Side-chain variants of a minibinder against a Kosmotoga tRNA synthetase domain-containing protein

The binder covers one face of a target helix, the strand beside it and parts of the nearby loops, a largely hydrophobic surface that also offers an arginine and exposed backbone groups. The target is a methionyl/leucyl tRNA synthetase domain-containing protein from Kosmotoga, and the sequence used may be a single domain of it. All structures and binding effects described here are computed, and none has been measured.

Target sequence: MFALHVKCPHCFKNLMNSKELIDDHPSIQLNVSHGDYHGTIWMSAVYGSYSYTMTFEIPDGEIAEFFCPHCGHSLIGDVVCPECSTKTVKLELEKGGFVHFCPRKGCKGHLITFDSRNSLIEEAYKHYQYMEPEED

Starting design, a 94-residue minibinder: SLKKRKKKLKEIIEVAYNELKKVVKKDAPGDKELKNLLKKLKKLIKKVKKVKTSKELKDLLYEFLNVFYDVYEALARKFGPGANHIINAVLQAM

The two are predicted to dock like this:
């Protein structure tokens, strides 16, 4: 499996937390709220994983709000979840392009969009080299 | 090793080919652009067998990634961002 490196699409600061590992990789750290509860989520950066740790519980089916921990901007975007049509959370990929995930508790909707040929090539090439055996 | 890396690249291209073939058969059976992209992917699979050096493998990888972007972009235009299934399958093969 390969891991994503993401930044805030508003302030461009790094969203990875190397002190909180999930699936043996630095996690994606975001601020999260639901109703009167506010806290932090650490999400797996491994593409296809839904593992996370969060400082409070959200009932299944309910939508949380996600914010950049650096600038405080809401991360909601215009792309809708392919599973439930709720607007998705948008994070920017290191090489360009975006990952979108559903903010609804229990929904596994997600997608990646690329904004250029080069962003896809650089992202895919990075993961191919990462998965190669170590050379002696 | 070169042999192991060639096998991996061939597998990755085959995943892209097979997923695109499914889309063409099910959702776009007459689409000339997608059929041309299938032909390009099949040609790349044949080229992998002829790779003898790490430089040739790297060049072929970049050739594949350019075709793969063309596949991604075409599917996004024709079916919307839901083309994510091909992206997911190919990235997981890497």
């Amino acid at each position: 499996m390969f891991a994503l490196h993401v930044k805030c699409p508003h302030c461009f600061k790094n969203l990875m937390n190397s002190k909180e590992l999930i699936d043996d990789h630095p996690s994606i750290q975001l601020n999260v709220s639901h109703g009167d509860y506010h806290g932090t989520i650490w999400m797996s950066a491994v593409y296809g994983s839904y593992s996370y740790t969060m400082t409070f519980e959200i009932p299944d089916g309910e939508i949380a709000e996600f914010f950049c921990p650096h600038c405080g901007h809401s991360l909601i975007g215009d792309v809708v979840c392919p599973e439930c049509s709720t607007k998705t959370v948008k994070l920017e990929l290191e090489k360009g392009g975006f990952v979108h995930f559903c903010p609804r508790k229990g929904c596994k909707g997600h997608l990646i969009t690329f904004d250029s040929r080069n962003s896809l090539i650089e992202e895919a090439y990075k993961h191919y080299q990462y998965m190669e055996p170590e050379e002696d | 090793s070169l042999k192991k890396r060639k096998k991996k690249l061939k597998e990755i291209i085959e995943v892209a080919y097979n997923e695109l073939k499914k889309v063409v058969k099910k959702d776009a059976p007459g689409d000339k652009e997608l059929k041309n992209l299938l032909k390009k992917l099949k040609k790349l699979i044949k080229k992998v067998k002829k790779v003898k050096t790490s430089k040739e493998l790297k060049d072929l990888l970049y050739e594949f990634l350019n075709v793969f972007y063309d596949v991604y972009e075409a599917l996004a235009r024709k079916f919307g961002p839901g083309a994510n299934h091909i992206i997911n399958a190919v990235l997981q093969a890497m």

The binder meets the target mainly through its third and fourth helices. Each trial changes the binder alone and is compared with the baseline, the best design up to that point, beginning with the starting design.

Trial 1 combines K8→L in helix 1 with L91→V in helix 4. K8 grazes target Y128, and L91 rests against target F2. Introduced into this binder, the pair is a predicted setback for binding and is not kept. The variant cannot be placed reliably on the target. Valine may be too short to reach F2, but the effects of the two changes cannot be separated.

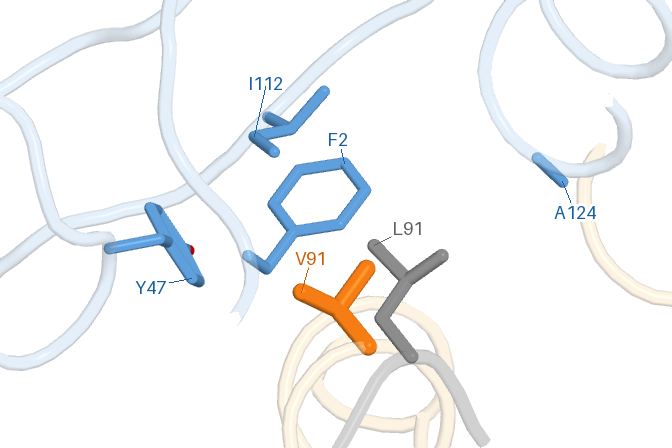
L91→V beside target F2, Y47, I112 and A124, with the old side chain in gray, the new one in orange and target residues in blue. Each close-up shows one of several predicted models, with close polar atoms joined by dashes; the text goes by what most predictions agree on, which may be fewer bonds.

Trial 2 makes L57→I in helix 3, where the leucine only brushes target Y128. In its presence, predicted binding appears essentially unaffected, and the baseline stands. Isoleucine touches Y128 just as lightly, although binder Y62 loses contact with target Y125. This peripheral position probably accepts either isomer.

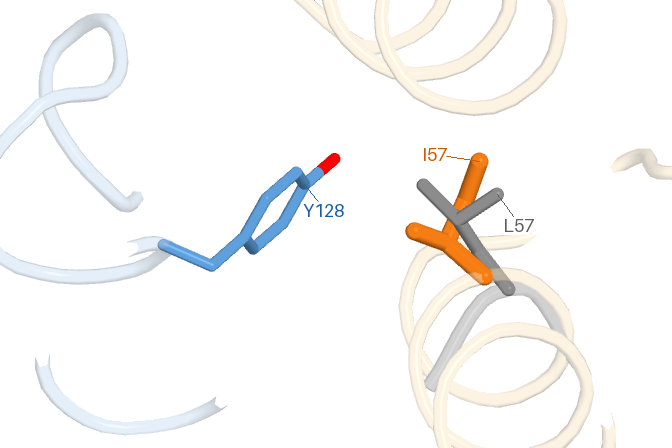
L57→I with target Y128.

Trial 3 makes D70→L in helix 3, replacing an aspartate that forms a salt bridge with target R117. As far as modelled binding goes, the change is highly detrimental, and D70 stays. No dependable bound arrangement emerges. Leucine cannot pair with the arginine's positive charge, which is the likely cause.

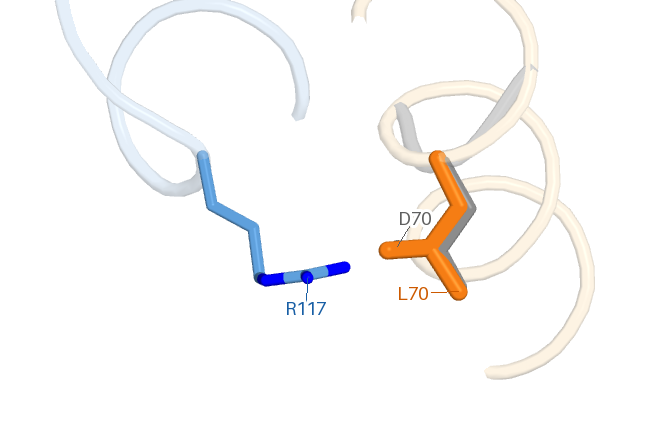
D70→L overlaid on the baseline's pose, with target R117.

Trial 4 pairs N66→Q in helix 3 with L91→V. N66 hydrogen-bonds to target R117 through both side chain and backbone, while L91 contacts target F2. Predicted binding with this pair worsens sharply, and neither change is retained. The variant's position on the target is uncertain. The longer glutamine may misplace the amide that holds R117, though the valine could share responsibility.

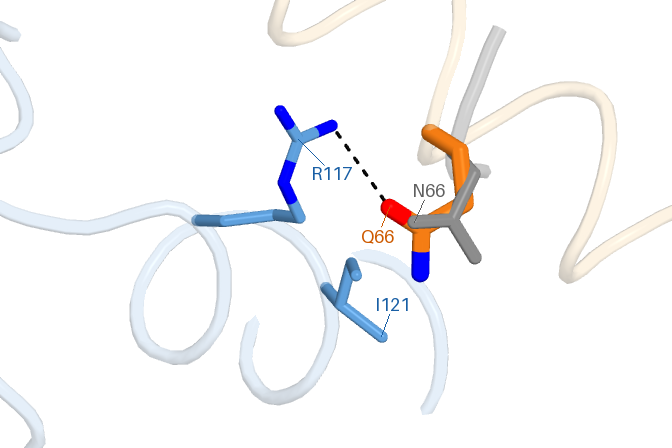
N66→Q with target R117 and I121.

Trial 5 combines I45→L in helix 2 with N84→Q in helix 4. I45 has no lasting contact with the target, whereas N84 lies against target L111 and hydrogen-bonds to the backbone of I112. Introduced together, the changes are computed to be about neutral for binding, so the baseline remains. Q84 reproduces the asparagine's contacts, which may explain the similar result. Elsewhere, binder L91 reaches target Y47 and binder M94 gains a backbone hydrogen bond with target M1, while binder Y72 parts from target L120.

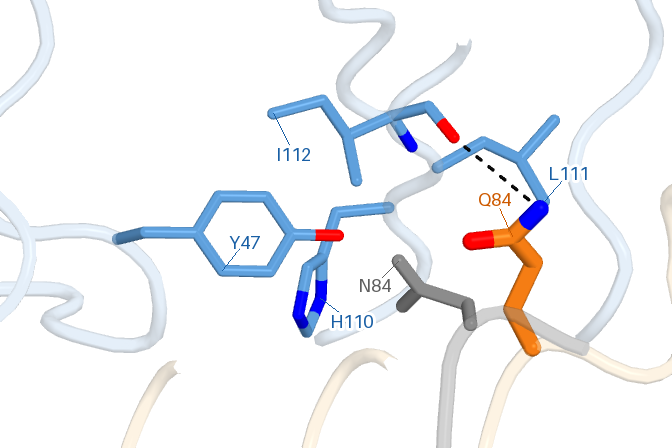
N84→Q with target Y47, H110, L111 and I112.

Trial 6 combines L61→V in helix 3 with Q92→E in helix 4. L61 sits against target Y125 and Y128, and Q92 has no consistent partner. In the presence of both changes, predicted binding appears greatly enhanced, and this variant becomes the baseline. V61 keeps both tyrosine contacts, while E92 settles against target Y47 and G48 and hydrogen-bonds to H110. Binder N88 gains a hydrogen bond to the H110 backbone and binder L91 meets target Y47 and I112, although binder Y72 loses target L120. A carboxylate is a strong hydrogen-bond acceptor and may anchor this end of helix 4, but this trial alone cannot apportion the gain.

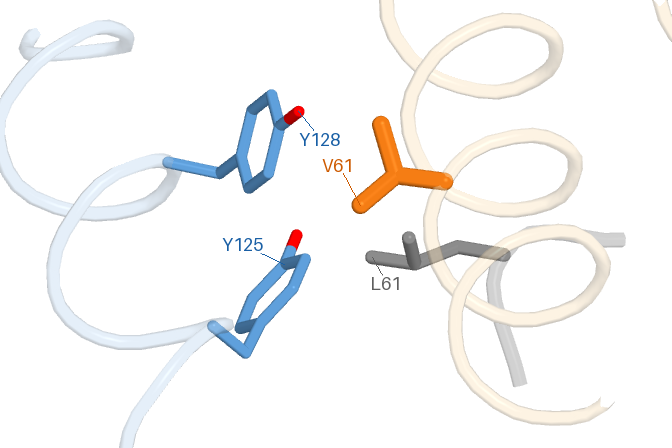
L61→V with target Y125 and Y128.

Trial 7 joins Y69→Q in helix 3 to M94→F at the binder's C terminus. Y69 lies across target S116, R117 and L120. M94 contacts target F2 and A124, and its backbone hydrogen-bonds to M1 and H127. For binding the target, the combination is predicted to be strongly detrimental, and it is set aside. The model yields no trustworthy complex. Loss of the tyrosine's broad ring, added bulk at the terminus, or both could be responsible.

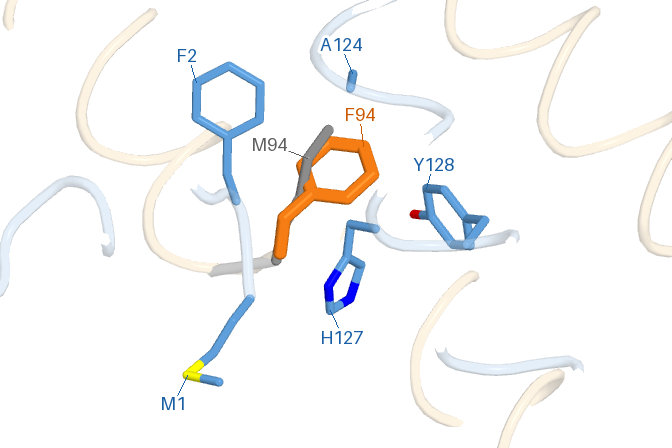
M94→F overlaid on the baseline's pose, with target M1, F2, A124, H127 and Y128.

Trial 8 makes N84→Q alone. In the current baseline, N84 touches target L111 but no longer hydrogen-bonds to I112. Computed binding with glutamine improves, and the change is carried forward. Q84 keeps the L111 contact and restores the bond to the I112 backbone. Its extra methylene plausibly matters only when asparagine falls short, which would also fit the neutral result of trial 5.

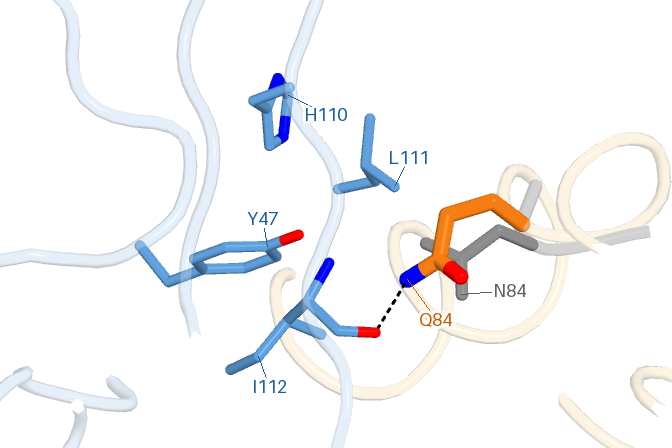
N84→Q beside target Y47, H110, L111 and I112.

Trial 9 makes L65→I in helix 3, where leucine fits against I121, A124 and Y125 of the target helix. In this binder, the change is an expected setback for binding, and L65 stays. I65 contacts target L120, I121 and A124 but not Y125. Binder I12 also loses target Y128, while the backbone of binder M94 gains a hydrogen bond to target H127. Branching closer to the backbone probably alters how the helices sit together.

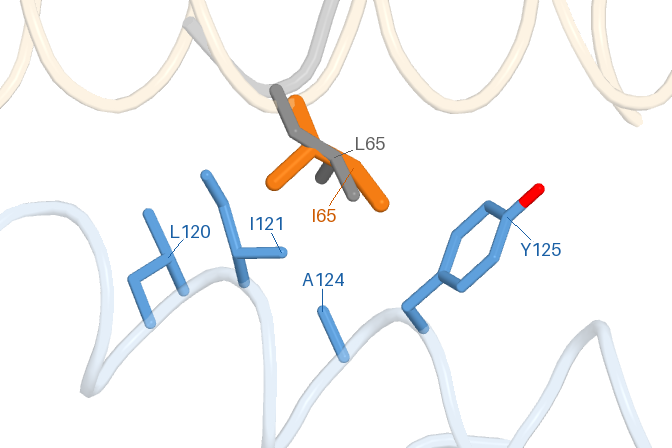
L65→I with target L120, I121, A124 and Y125.

Trial 10 makes E92→Q, replacing the glutamate that contacts target Y47 and G48 and hydrogen-bonds to H110. With glutamine present, modelled binding appears greatly diminished, and E92 is retained. Q92 only skims target M1, Y47 and G48. Binder N88 loses its bond to the H110 backbone, and binder L91 and M94 lose target F114 and F2, respectively. Because the two side chains are nearly the same size, the charged carboxylate seems to be what matters. This single change also points to E92 as a major source of the gain in trial 6.

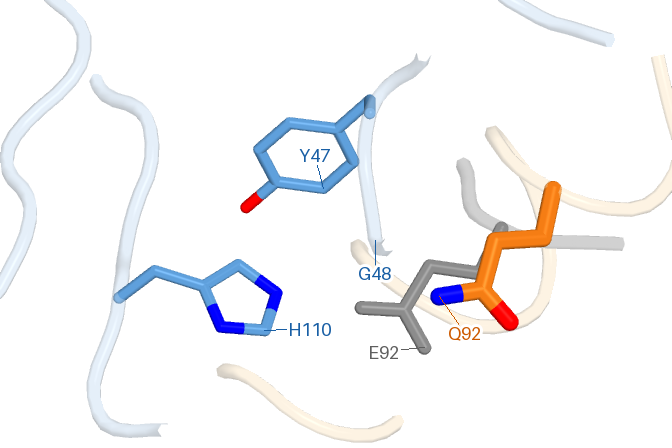
E92→Q with target Y47, G48 and H110.

Trial 11 combines N88→D in helix 4 with M94→F. N88 lies against target Y47 and hydrogen-bonds to it and to the H110 backbone. M94 touches target F2 and A124 and shares a backbone hydrogen bond with M1. As far as predicted binding goes, the pair is detrimental and is dropped. D88 hydrogen-bonds to Y47 and H110, F94 adds target H127 and Y128 to the methionine's contacts, and binder P81 meets target L111. However, binder E92 loses its bond to H110, and binder L91 leaves target F114. The aspartate may compete with E92 for the histidine, though neither change is tested alone.

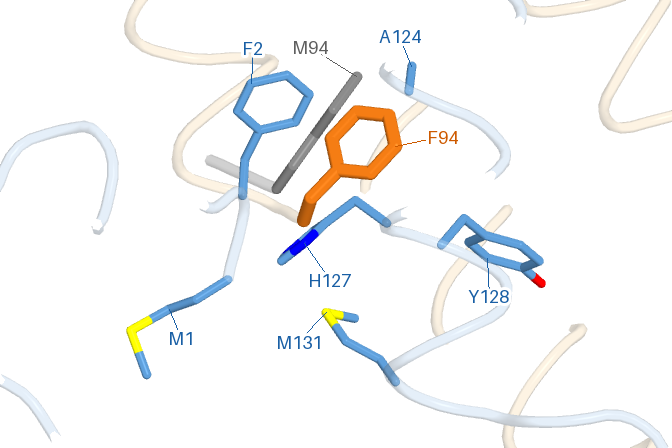
M94→F with target M1, F2, A124, H127, Y128 and M131.

Trial 12 makes L91→F, at a leucine now nestled among target F2, Y47, I112 and F114. Binding with phenylalanine is predicted to worsen, so the baseline is unchanged. F91 keeps Y47, I112 and F114 and reaches target A124, but both it and binder M94 lose F2. The rigid ring may fit this hydrophobic hollow less well than leucine does.

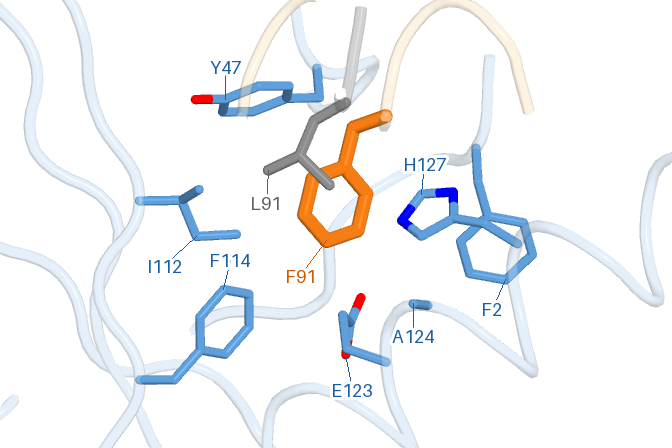
L91→F with target F2, Y47, I112, F114, E123, A124 and H127.

Trial 13 makes Y72→I in helix 3. The tyrosine lies along target T113 and F114 and hydrogen-bonds to the F114 backbone. Introduced into the baseline, isoleucine is a large setback for computed binding and is not adopted. No well-defined binding mode is found. A short aliphatic side chain presumably cannot span the distance to the strand, and it has no hydroxyl to bond there.

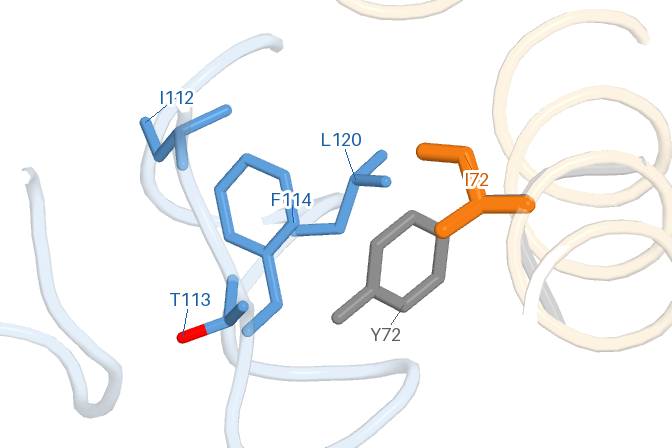
Y72→I overlaid on the baseline's pose, with target I112, T113, F114 and L120.

Trial 14 makes M94→W, at the terminal residue that contacts target F2 and A124 and pairs with the M1 backbone. In the presence of tryptophan, predicted binding appears diminished, and methionine stays. W94 preserves those interactions, rests against target M1 and H127, and hydrogen-bonds to the A124 backbone. Binder R5 gains a hydrogen bond to target Y128, but binder I12 and L65 lose target Y128 and Y125, respectively. Accommodating a large ring here may disturb the fit elsewhere, a reading consistent with both trials containing F94.

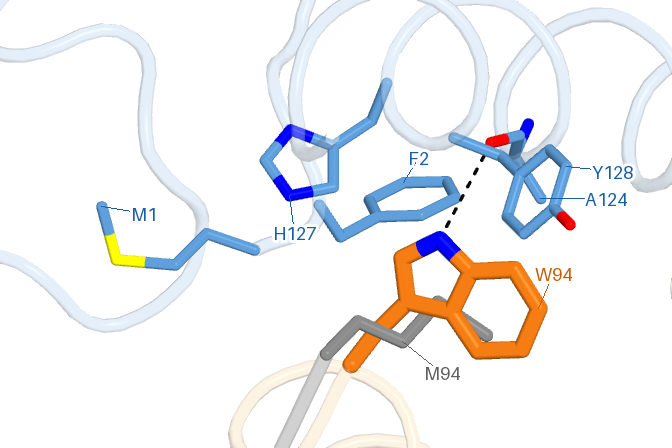
M94→W with target M1, F2, A124, H127 and Y128.

Trial 15 pairs K58→N in helix 3 with E92→D. K58 makes only glancing contact with target Y125, while E92 engages target Y47, G48 and H110. In terms of expected binding, the pair is detrimental and is not kept. N58 remains marginal, and D92 merely brushes Y47 and G48, with no bond to H110. Binder Y62 and L91 lose target Y125 and F114, respectively. Aspartate probably has the charge without the reach, although N58 may contribute to the decline.

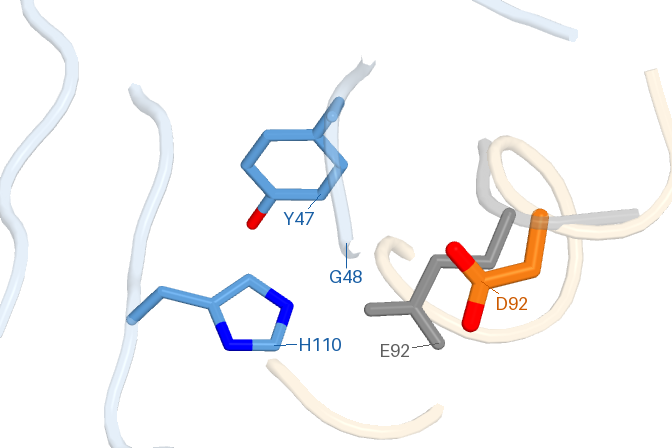
E92→D with target Y47, G48 and H110.

Trial 16 makes P81→F early in helix 4, where proline scarcely reaches target L111. Modelled binding with phenylalanine improves, and the variant becomes the baseline. F81 lies against target V79, L111 and T113. The ring likely covers a mostly nonpolar patch that proline leaves exposed, extending the interface without costing other contacts.

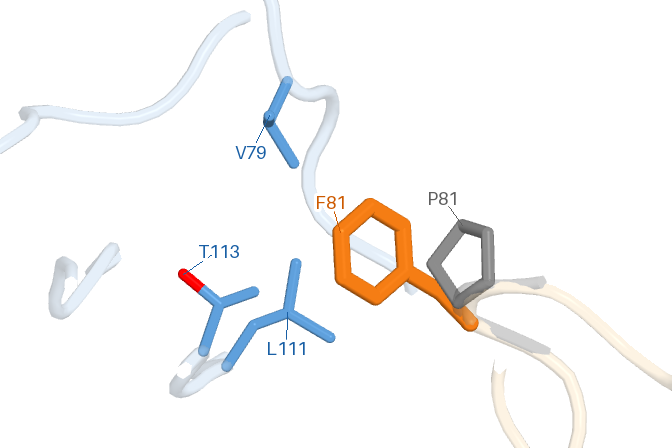
P81→F with target V79, L111 and T113.

Trial 17 makes Y69→D, replacing the ring that spans target S116, R117 and L120. Introduced into this binder, the change is a severe predicted setback for binding, and Y69 is retained. The variant has no reliable placement on the target. Together with trial 7, this suggests that a smaller polar side chain cannot replace the ring's surface, even when its charge complements R117.

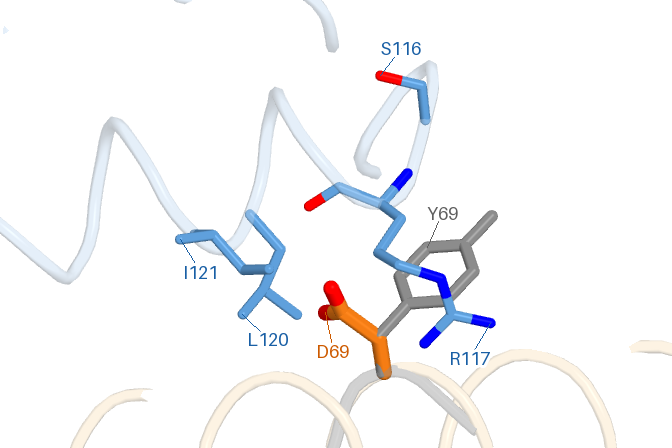
Y69→D overlaid on the baseline's pose, with target S116, R117, L120 and I121.

The best design overall is that of trial 16, which carries L61→V, P81→F, N84→Q and Q92→E. It is predicted to bind far better than the starting design, and its interface is modelled with confidence.

Final design: SLKKRKKKLKEIIEVAYNELKKVVKKDAPGDKELKNLLKKLKKLIKKVKKVKTSKELKDLVYEFLNVFYDVYEALARKFGFGAQHIINAVLEAM

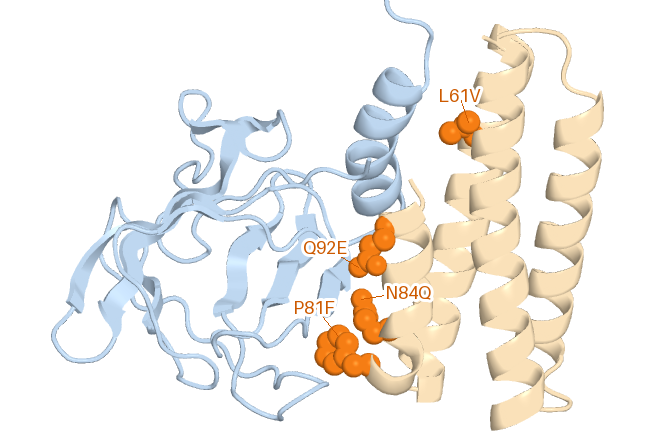
The whole final complex, with the target in pale blue, the binder in pale orange and the side chains that differ from the start as orange spheres.

Along binder helix 3, the predictions favor hydrophobic contact with the target helix and polar partners for its arginine. Binder V61, Y62, L65 and F68 cover target L120, I121, A124 and Y128, with leucine preferred to isoleucine at 65. Target R117 is best served by an acid at binder position 70 and a tyrosine ring at 69, and probably by asparagine at 66. Tyrosine at 72 supplies the length and hydroxyl to reach the target F114 backbone.

Along binder helix 4 and the terminus, the predictions favor phenylalanine at 81 over target V79, L111 and T113, glutamine at 84 for the target I112 backbone, and leucine at 91 among target F2, Y47, I112 and F114. They strongly favor glutamate at 92 for target H110, and the best design keeps asparagine at 88 and a flexible methionine at 94. They disfavor removing the charge at 70 or 92, giving up the tyrosines at 69 or 72, and placing bulky rings at 91 or 94, even where a ring adds contacts. On the weaker evidence of paired changes, they also disfavor shorter side chains at 91 or 92 and a second acid at 88.